# Nanobody mutations against ribosomal protein uS8

A phenylalanine on a loop of the target, small ribosomal subunit protein uS8 from Hyphomicrobiales, lies against several side chains of the starting nanobody. No binder here has been made or assayed, so every structure and outcome is a prediction.

Target sequence: MTDPLGDMLTRIRNALARRKSFVLAPYSVIRSKVLDVMQEEGYINGYVRVECGKGKYELKIELKYYKASPVIRNLKRISKSGRRIYVAVKDIPQVFNGLGITIISTSKGVMADHQARKCNVGGEVLCSIF

Starting nanobody: QVQLVESGGGLVQAGGSLRLSCTASGRTSGIWMVAWFRQAPGKEREFLATVDWDDGSTYYMDSVKGRFTISRDKGKNTVYLQMDSLKPEDTAVYYCTALAYSSSKSGYWGQGTQVTVSS

Folding the sequences together gives this model.
Amino acid sequence: MTDPLGDMLTRIRNALARRKSFVLAPYSVIRSKVLDVMQEEGYINGYVRVECGKGKYELKIELKYYKASPVIRNLKRISKSGRRIYVAVKDIPQVFNGLGITIISTSKGVMADHQARKCNVGGEVLCSIF
Amino acid sequence: QVQLVESGGGLVQAGGSLRLSCTASGRTSGIWMVAWFRQAPGKEREFLATVDWDDGSTYYMDSVKGRFTISRDKGKNTVYLQMDSLKPEDTAVYYCTALAYSSSKSGYWGQGTQVTVSS
């Protein structure tokens, strides 16, 4: 089984390296939830779901830059299909004293590490961004 | 637990070079990013550079880009900071830090190594 979330993150990373204004990725619920967190935390300008035929959907992700540099400096898939990483709330990774975030899938939703700590929930560490 | 030990600090004249090392020991298997920070007296800790443990990709703050080079040697569990064209403003305690996932704390810091750049 391929890693659909990892695929989207790779597409984003590649598009930022080429300074593109947007990138397309296949739709899924988990992908959109991760993008919601990225937008809320200021790493992307936004995204929209678009129909691309035969009941298929894509995500059009609007990439964000500051002074010609990508706002996303590093984007890493943590939990993978062959190696899932789950943590209790006390073990949630903190990216360089808050310079970045981790995105956690919890029983209360997909959220940033600081939100998961506030809600006192752990979960699956999906990715890290800074 | 992960232990980080910085070394290689010292006194150097302006314009000189220094290579810092940060060696990780203990349960190092979960490390995915390592970074260097510094703290000058009376100032906040300043992020300098980071390296991705798996693929070696790097990121630098503008203040050190072109002068400092971060690298890692997975075989020795060591991260380096090569500092060239040093200035008196680079005087600080230099710290390495590692991001790791485990059943314990996910962020680890070394004790620091002093770098002093004389004019």

Numbering is sequential along each chain, not by an antibody scheme. All mutations are in the binder, and each round is compared with the parent sequence, the best design so far.

## Round 1: T97Q and Y101S

Do T97Q and Y101S cost us anything in binding? Yes, predicted binding drops. In the parent's CDR3, T97 rests on target F96, while Y101 lies against target I78, R83 and I85 and hydrogen-bonds to R83. The variant has no reliable pose. Serine probably cannot cover the ring's patch, though glutamine may also fit poorly.

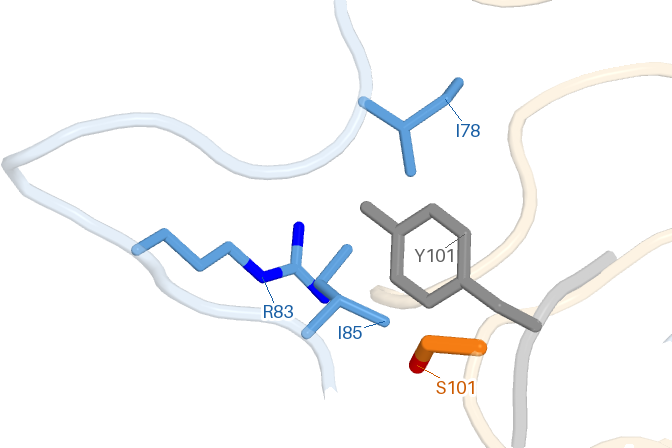
Y101S beside target I78, R83 and I85, with the old side chain gray, the new one orange and target residues blue. Here and below, any dashes link polar atoms that lie close in one sampled model; some don't hold up in repeat predictions, and the text doesn't count them.

## Round 2: Y101W and S104T

How would Y101W and S104T change the interaction? They would likely weaken it. Tryptophan is aromatic but bulkier than tyrosine and lacks its hydroxyl, while binder S104 only grazes target D91. With no dependable pose, we can only suspect that ring shape matters.

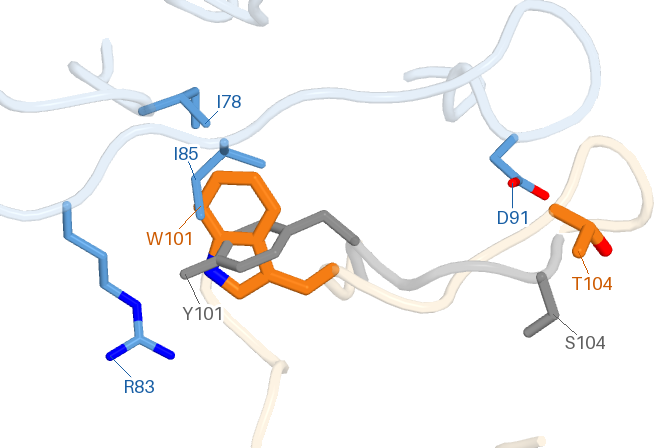
Y101W and S104T with target I78, R83, I85 and D91.

## Round 3: L99Y and S103K

Which binds more strongly, the parent or the variant with L99Y and S103K? The parent is predicted to, by far. Binder L99 nestles against target V95 and F96, whereas S103 just brushes target K90 and D91. The variant's placement is uncertain. Tyrosine may crowd the loop, or the new lysine may repel K90.

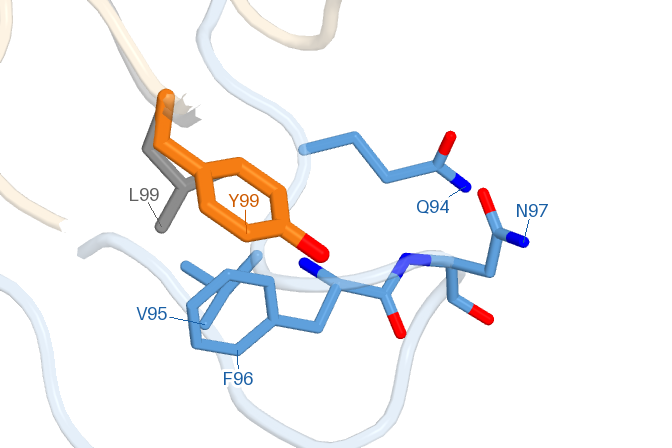
L99Y, laid onto the earlier pose, with target Q94, V95, F96 and N97.

## Round 4: L99M and S106Y

Do L99M and S106Y weaken the interaction? Yes, severely in the prediction, which yields no trustworthy pose. Both lengthen side chains already touching the target, at V95 and F96 for position 99 and at P93 for position 106. Space along this loop may be tight.

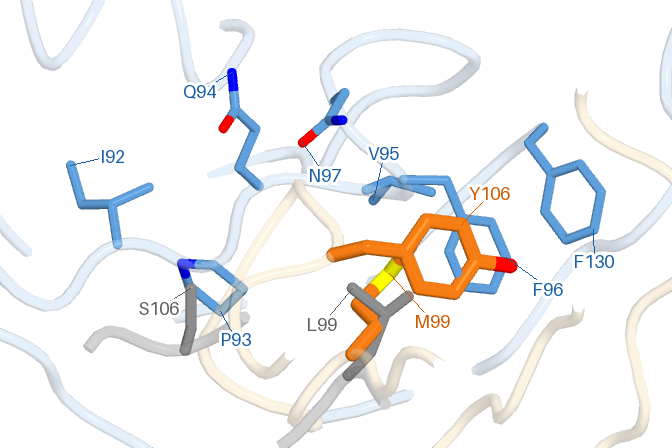
L99M and S106Y, laid onto the earlier pose, with target residues I92 through N97.

## Round 5: L99V and S106G

Does binding survive L99V and S106G intact? Yes, and it is predicted to improve. Binder V99 keeps target F96 but lets go of V95, and G106 trades serine's contact with target P93 for a light touch on Q94 and N97. Smaller residues may let CDR3 settle against the loop, consistent with the larger ones faring badly. Both mutations enter the parent sequence.

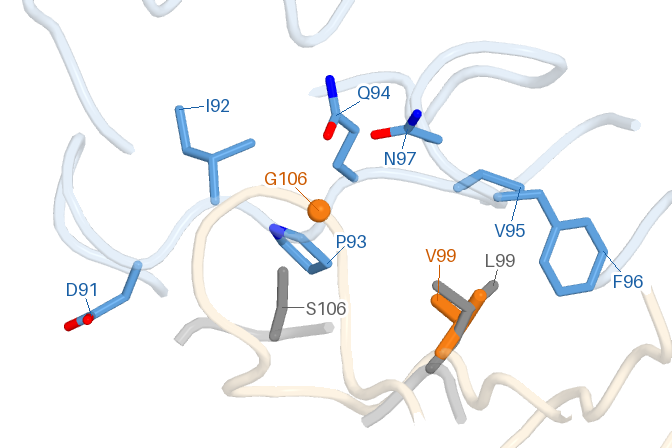
L99V and S106G with target residues D91 through N97.

## Round 6: D52A and Y101F

Is binding lost with D52A and Y101F? Yes, computed binding declines steeply, and no convincing pose remains. In CDR2, D52 hydrogen-bonds to target N74 and forms a salt bridge with K76; alanine can do neither. Binder Y101 now only lies against target I78 and I85, which phenylalanine could plausibly do too, so the aspartate is the likelier loss.

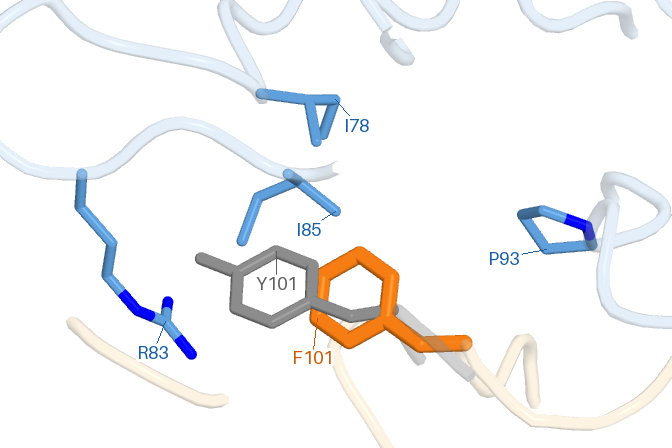
Y101F with target I78, R83, I85 and P93.

## Round 7: W32Y and M33L

Do W32Y and M33L cost any binding? No, the model shows a gain. In CDR1, Y32 keeps tryptophan's contacts with target K76, I78 and S128, gives up P93 and T102, and adds a hydrogen bond to S128. Binder L33 meets target N74 and F96, as methionine did. The new bond or leucine's lower flexibility could be responsible. Both are carried forward.

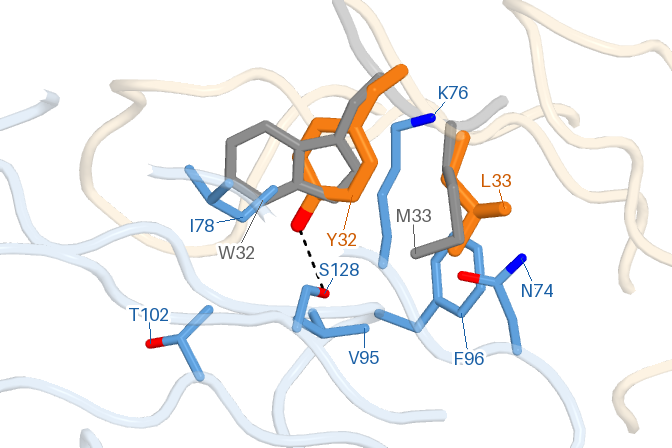
W32Y and M33L with target N74, K76, I78, F96 and S128.

## Round 8: L33S and K105H

How would L33S and K105H change the interaction? They are expected to weaken it greatly. Binder S33 still reaches target F96 but loses N74, while H105 skims target P93, where lysine had no lasting contact. A small polar side chain probably underfills the space leucine occupies, though histidine may contribute.

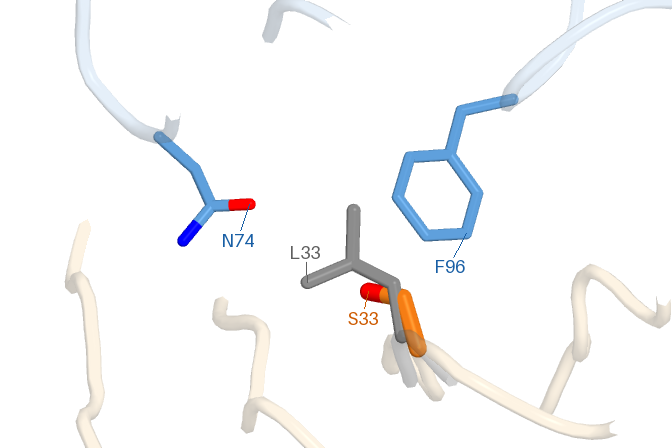
L33S with target N74 and F96.

## Round 9: T50N and G107D

Rank the variant with T50N and G107D against the parent: which binds more strongly? The variant appears stronger. Binder G107 had no steady contact, but D107 lies against target Q94 and F96 and hydrogen-bonds to the backbone of N97. Binder N50 exchanges threonine's packing on target F130 for glancing contacts with R73, N74 and F130.

Elsewhere, binder F47 gains target R73, W109 gains F96, and Y59 bonds to the backbone of P70. The pair may reseat the whole interface, and both join the parent sequence.

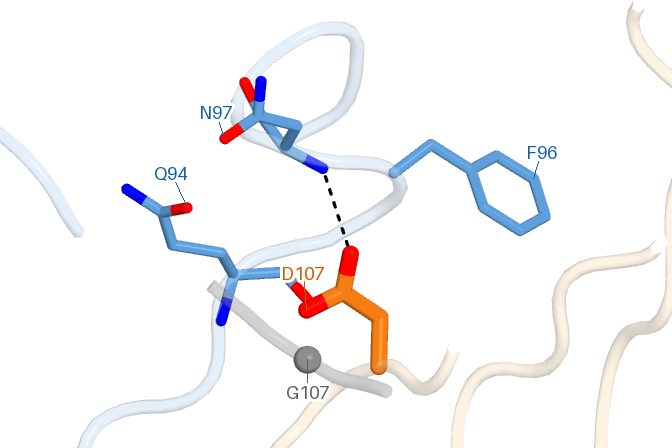
G107D with target Q94, F96 and N97.

## Round 10: L33A and T97V

Do L33A and T97V weaken the interaction? Yes, the predicted loss is large, with no reliable pose. Both parent residues touch target F96, and L33 also touches N74. Valine is about threonine's size, so shrinking position 33 again seems the likelier cause, although threonine's hydroxyl could matter.

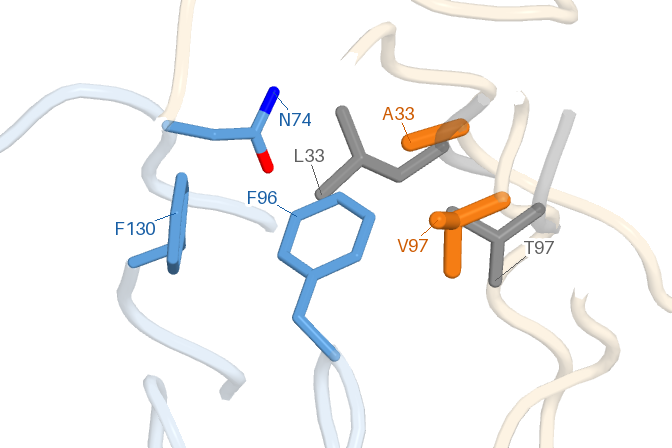
L33A and T97V with target N74, F96 and F130.

## Round 11: A100S and S103N

Does binding survive A100S and S103N intact? Yes, it is predicted to stay about level. Binder position 100 grazes target P93 either way, and N103 adds only a faint touch on target D91. These peripheral positions seem to tolerate small polar residues. The parent stays.

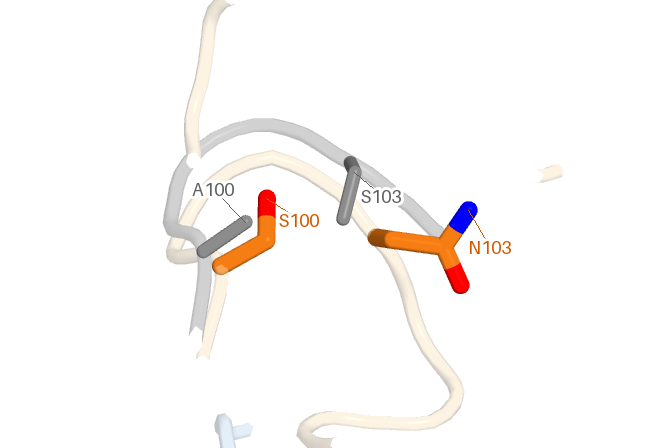
S103N and A100S, with no target residue close enough to draw.

## Round 12: G30T and A100S

Is binding lost with G30T and A100S? No, it is preserved in the model. Binder position 30 has no stable contact before or after, and S100 again just brushes target P93. With the interface little altered, neither mutation is kept.

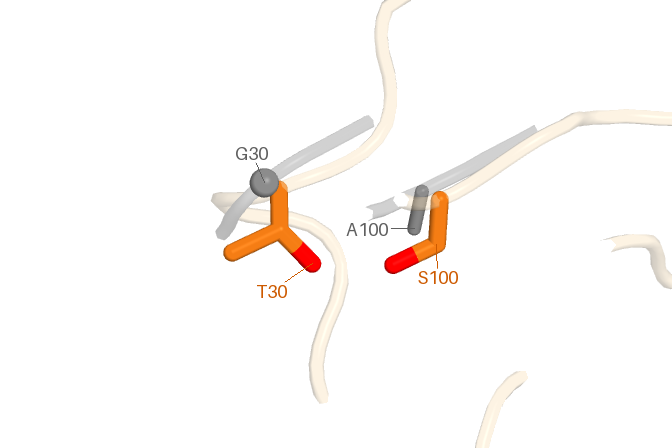
A100S and G30T, with no target residue near enough to show.

## Round 13: L33T and D52L

Do L33T and D52L cost any binding? Yes, a great deal by prediction, and the variant cannot be placed with confidence. Threonine shortens the side chain facing target N74 and F96, and leucine cannot replace aspartate's bonds to N74 and K76. Either could account for the drop.

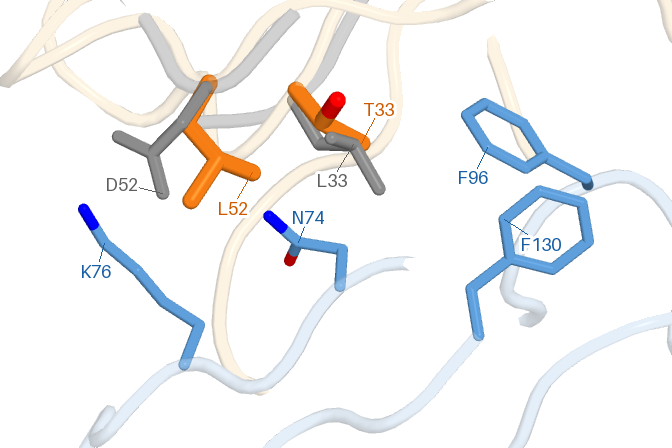
L33T and D52L, laid onto the earlier pose, with target N74, K76, F96 and F130.

## Round 14: N50T and D107E

How would N50T and D107E change the interaction? They would weaken it, according to the model. Binder T50 packs against target F96 and F130, and E107 keeps aspartate's contacts while adding a hydrogen bond to the F96 backbone. Binder F47 shifts from target R73 to L99, Y59 bonds to R73 instead of P70, and K65 leaves the like-charged target R19. Several of these changes look helpful, so the contacts do not readily explain the decline.

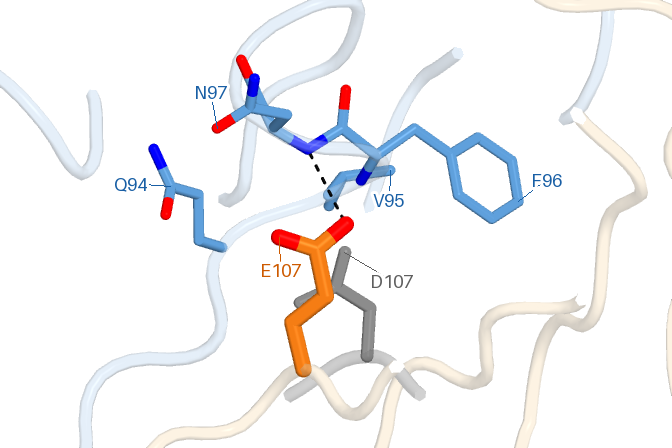
D107E with target Q94, V95, F96 and N97.

## Round 15: A98G and S102D

Which binds more strongly, the parent or the variant with A98G and S102D? Neither; they look equivalent in the prediction. Binder position 98 only skims target F96, and 102 stays clear, before and after. Binder S104 gains target D91 and D107 adds a backbone hydrogen bond to N97, while W109 loses F96. These shifts may cancel, and the parent stands.

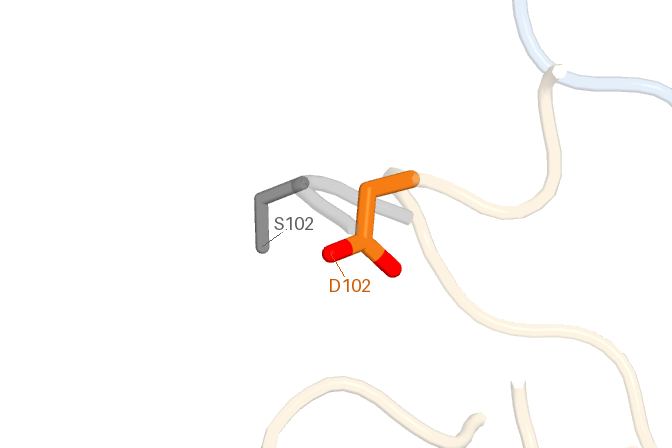
S102D, with the old binder laid onto the new pose and no target residue in range.

## Round 16: D52T and Y59D

Do D52T and Y59D weaken the interaction? Yes, predicted binding falls sharply, leaving no credible pose. Threonine cannot form a salt bridge with target K76. Aspartate at 59 might attract target R73, but it lacks the ring that lay against it and probably the reach to bond with P70's backbone. The two effects cannot be separated.

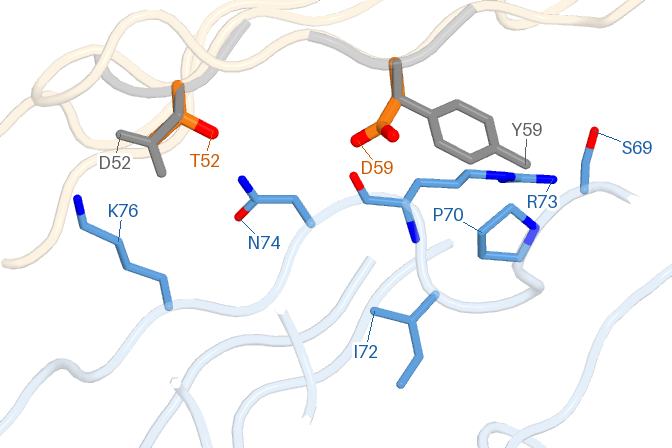
Y59D and D52T, laid onto the earlier pose, with target P70, R73, N74 and K76.

## What this target wants

The best design comes from round 9 and carries W32Y, M33L, T50N, L99V, S106G and G107D. Its modelled interface is confident, and its predicted binding is far better than the start's.

Final sequence: QVQLVESGGGLVQAGGSLRLSCTASGRTSGIYLVAWFRQAPGKEREFLANVDWDDGSTYYMDSVKGRFTISRDKGKNTVYLQMDSLKPEDTAVYYCTAVAYSSSKGDYWGQGTQVTVSS

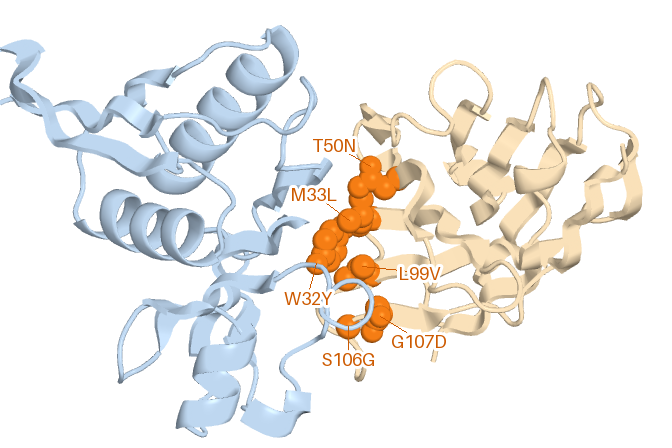
The final complex, target pale blue and binder pale orange, with side chains that differ from the start as orange spheres.

Since mutations came in pairs, preferences at single positions are inferences. The predictions favor enclosing target F96 with binder L33, A35, F37, T97, V99, D107 and W109. Position 33 suits a sizeable nonpolar side chain and 99 a compact branched one, with glycine at 106.

They also favor acidic D52 and D54 facing target K76, and asparagine at 50 paired with an aspartate at 107 that bonds to the target's N97 backbone. Aromatic residues complete the site: binder Y32 bonds to target S128, Y101 covers I78, F47 meets R73 and F130, and Y59 spans R73 and P70.

The predictions argue against shrinking binder position 33, removing the charge at 52, replacing Y101, or adding bulk at 99 and 106. The modest changes tried at 30, 98, 100, 102 and 103 leave expected binding about where it is.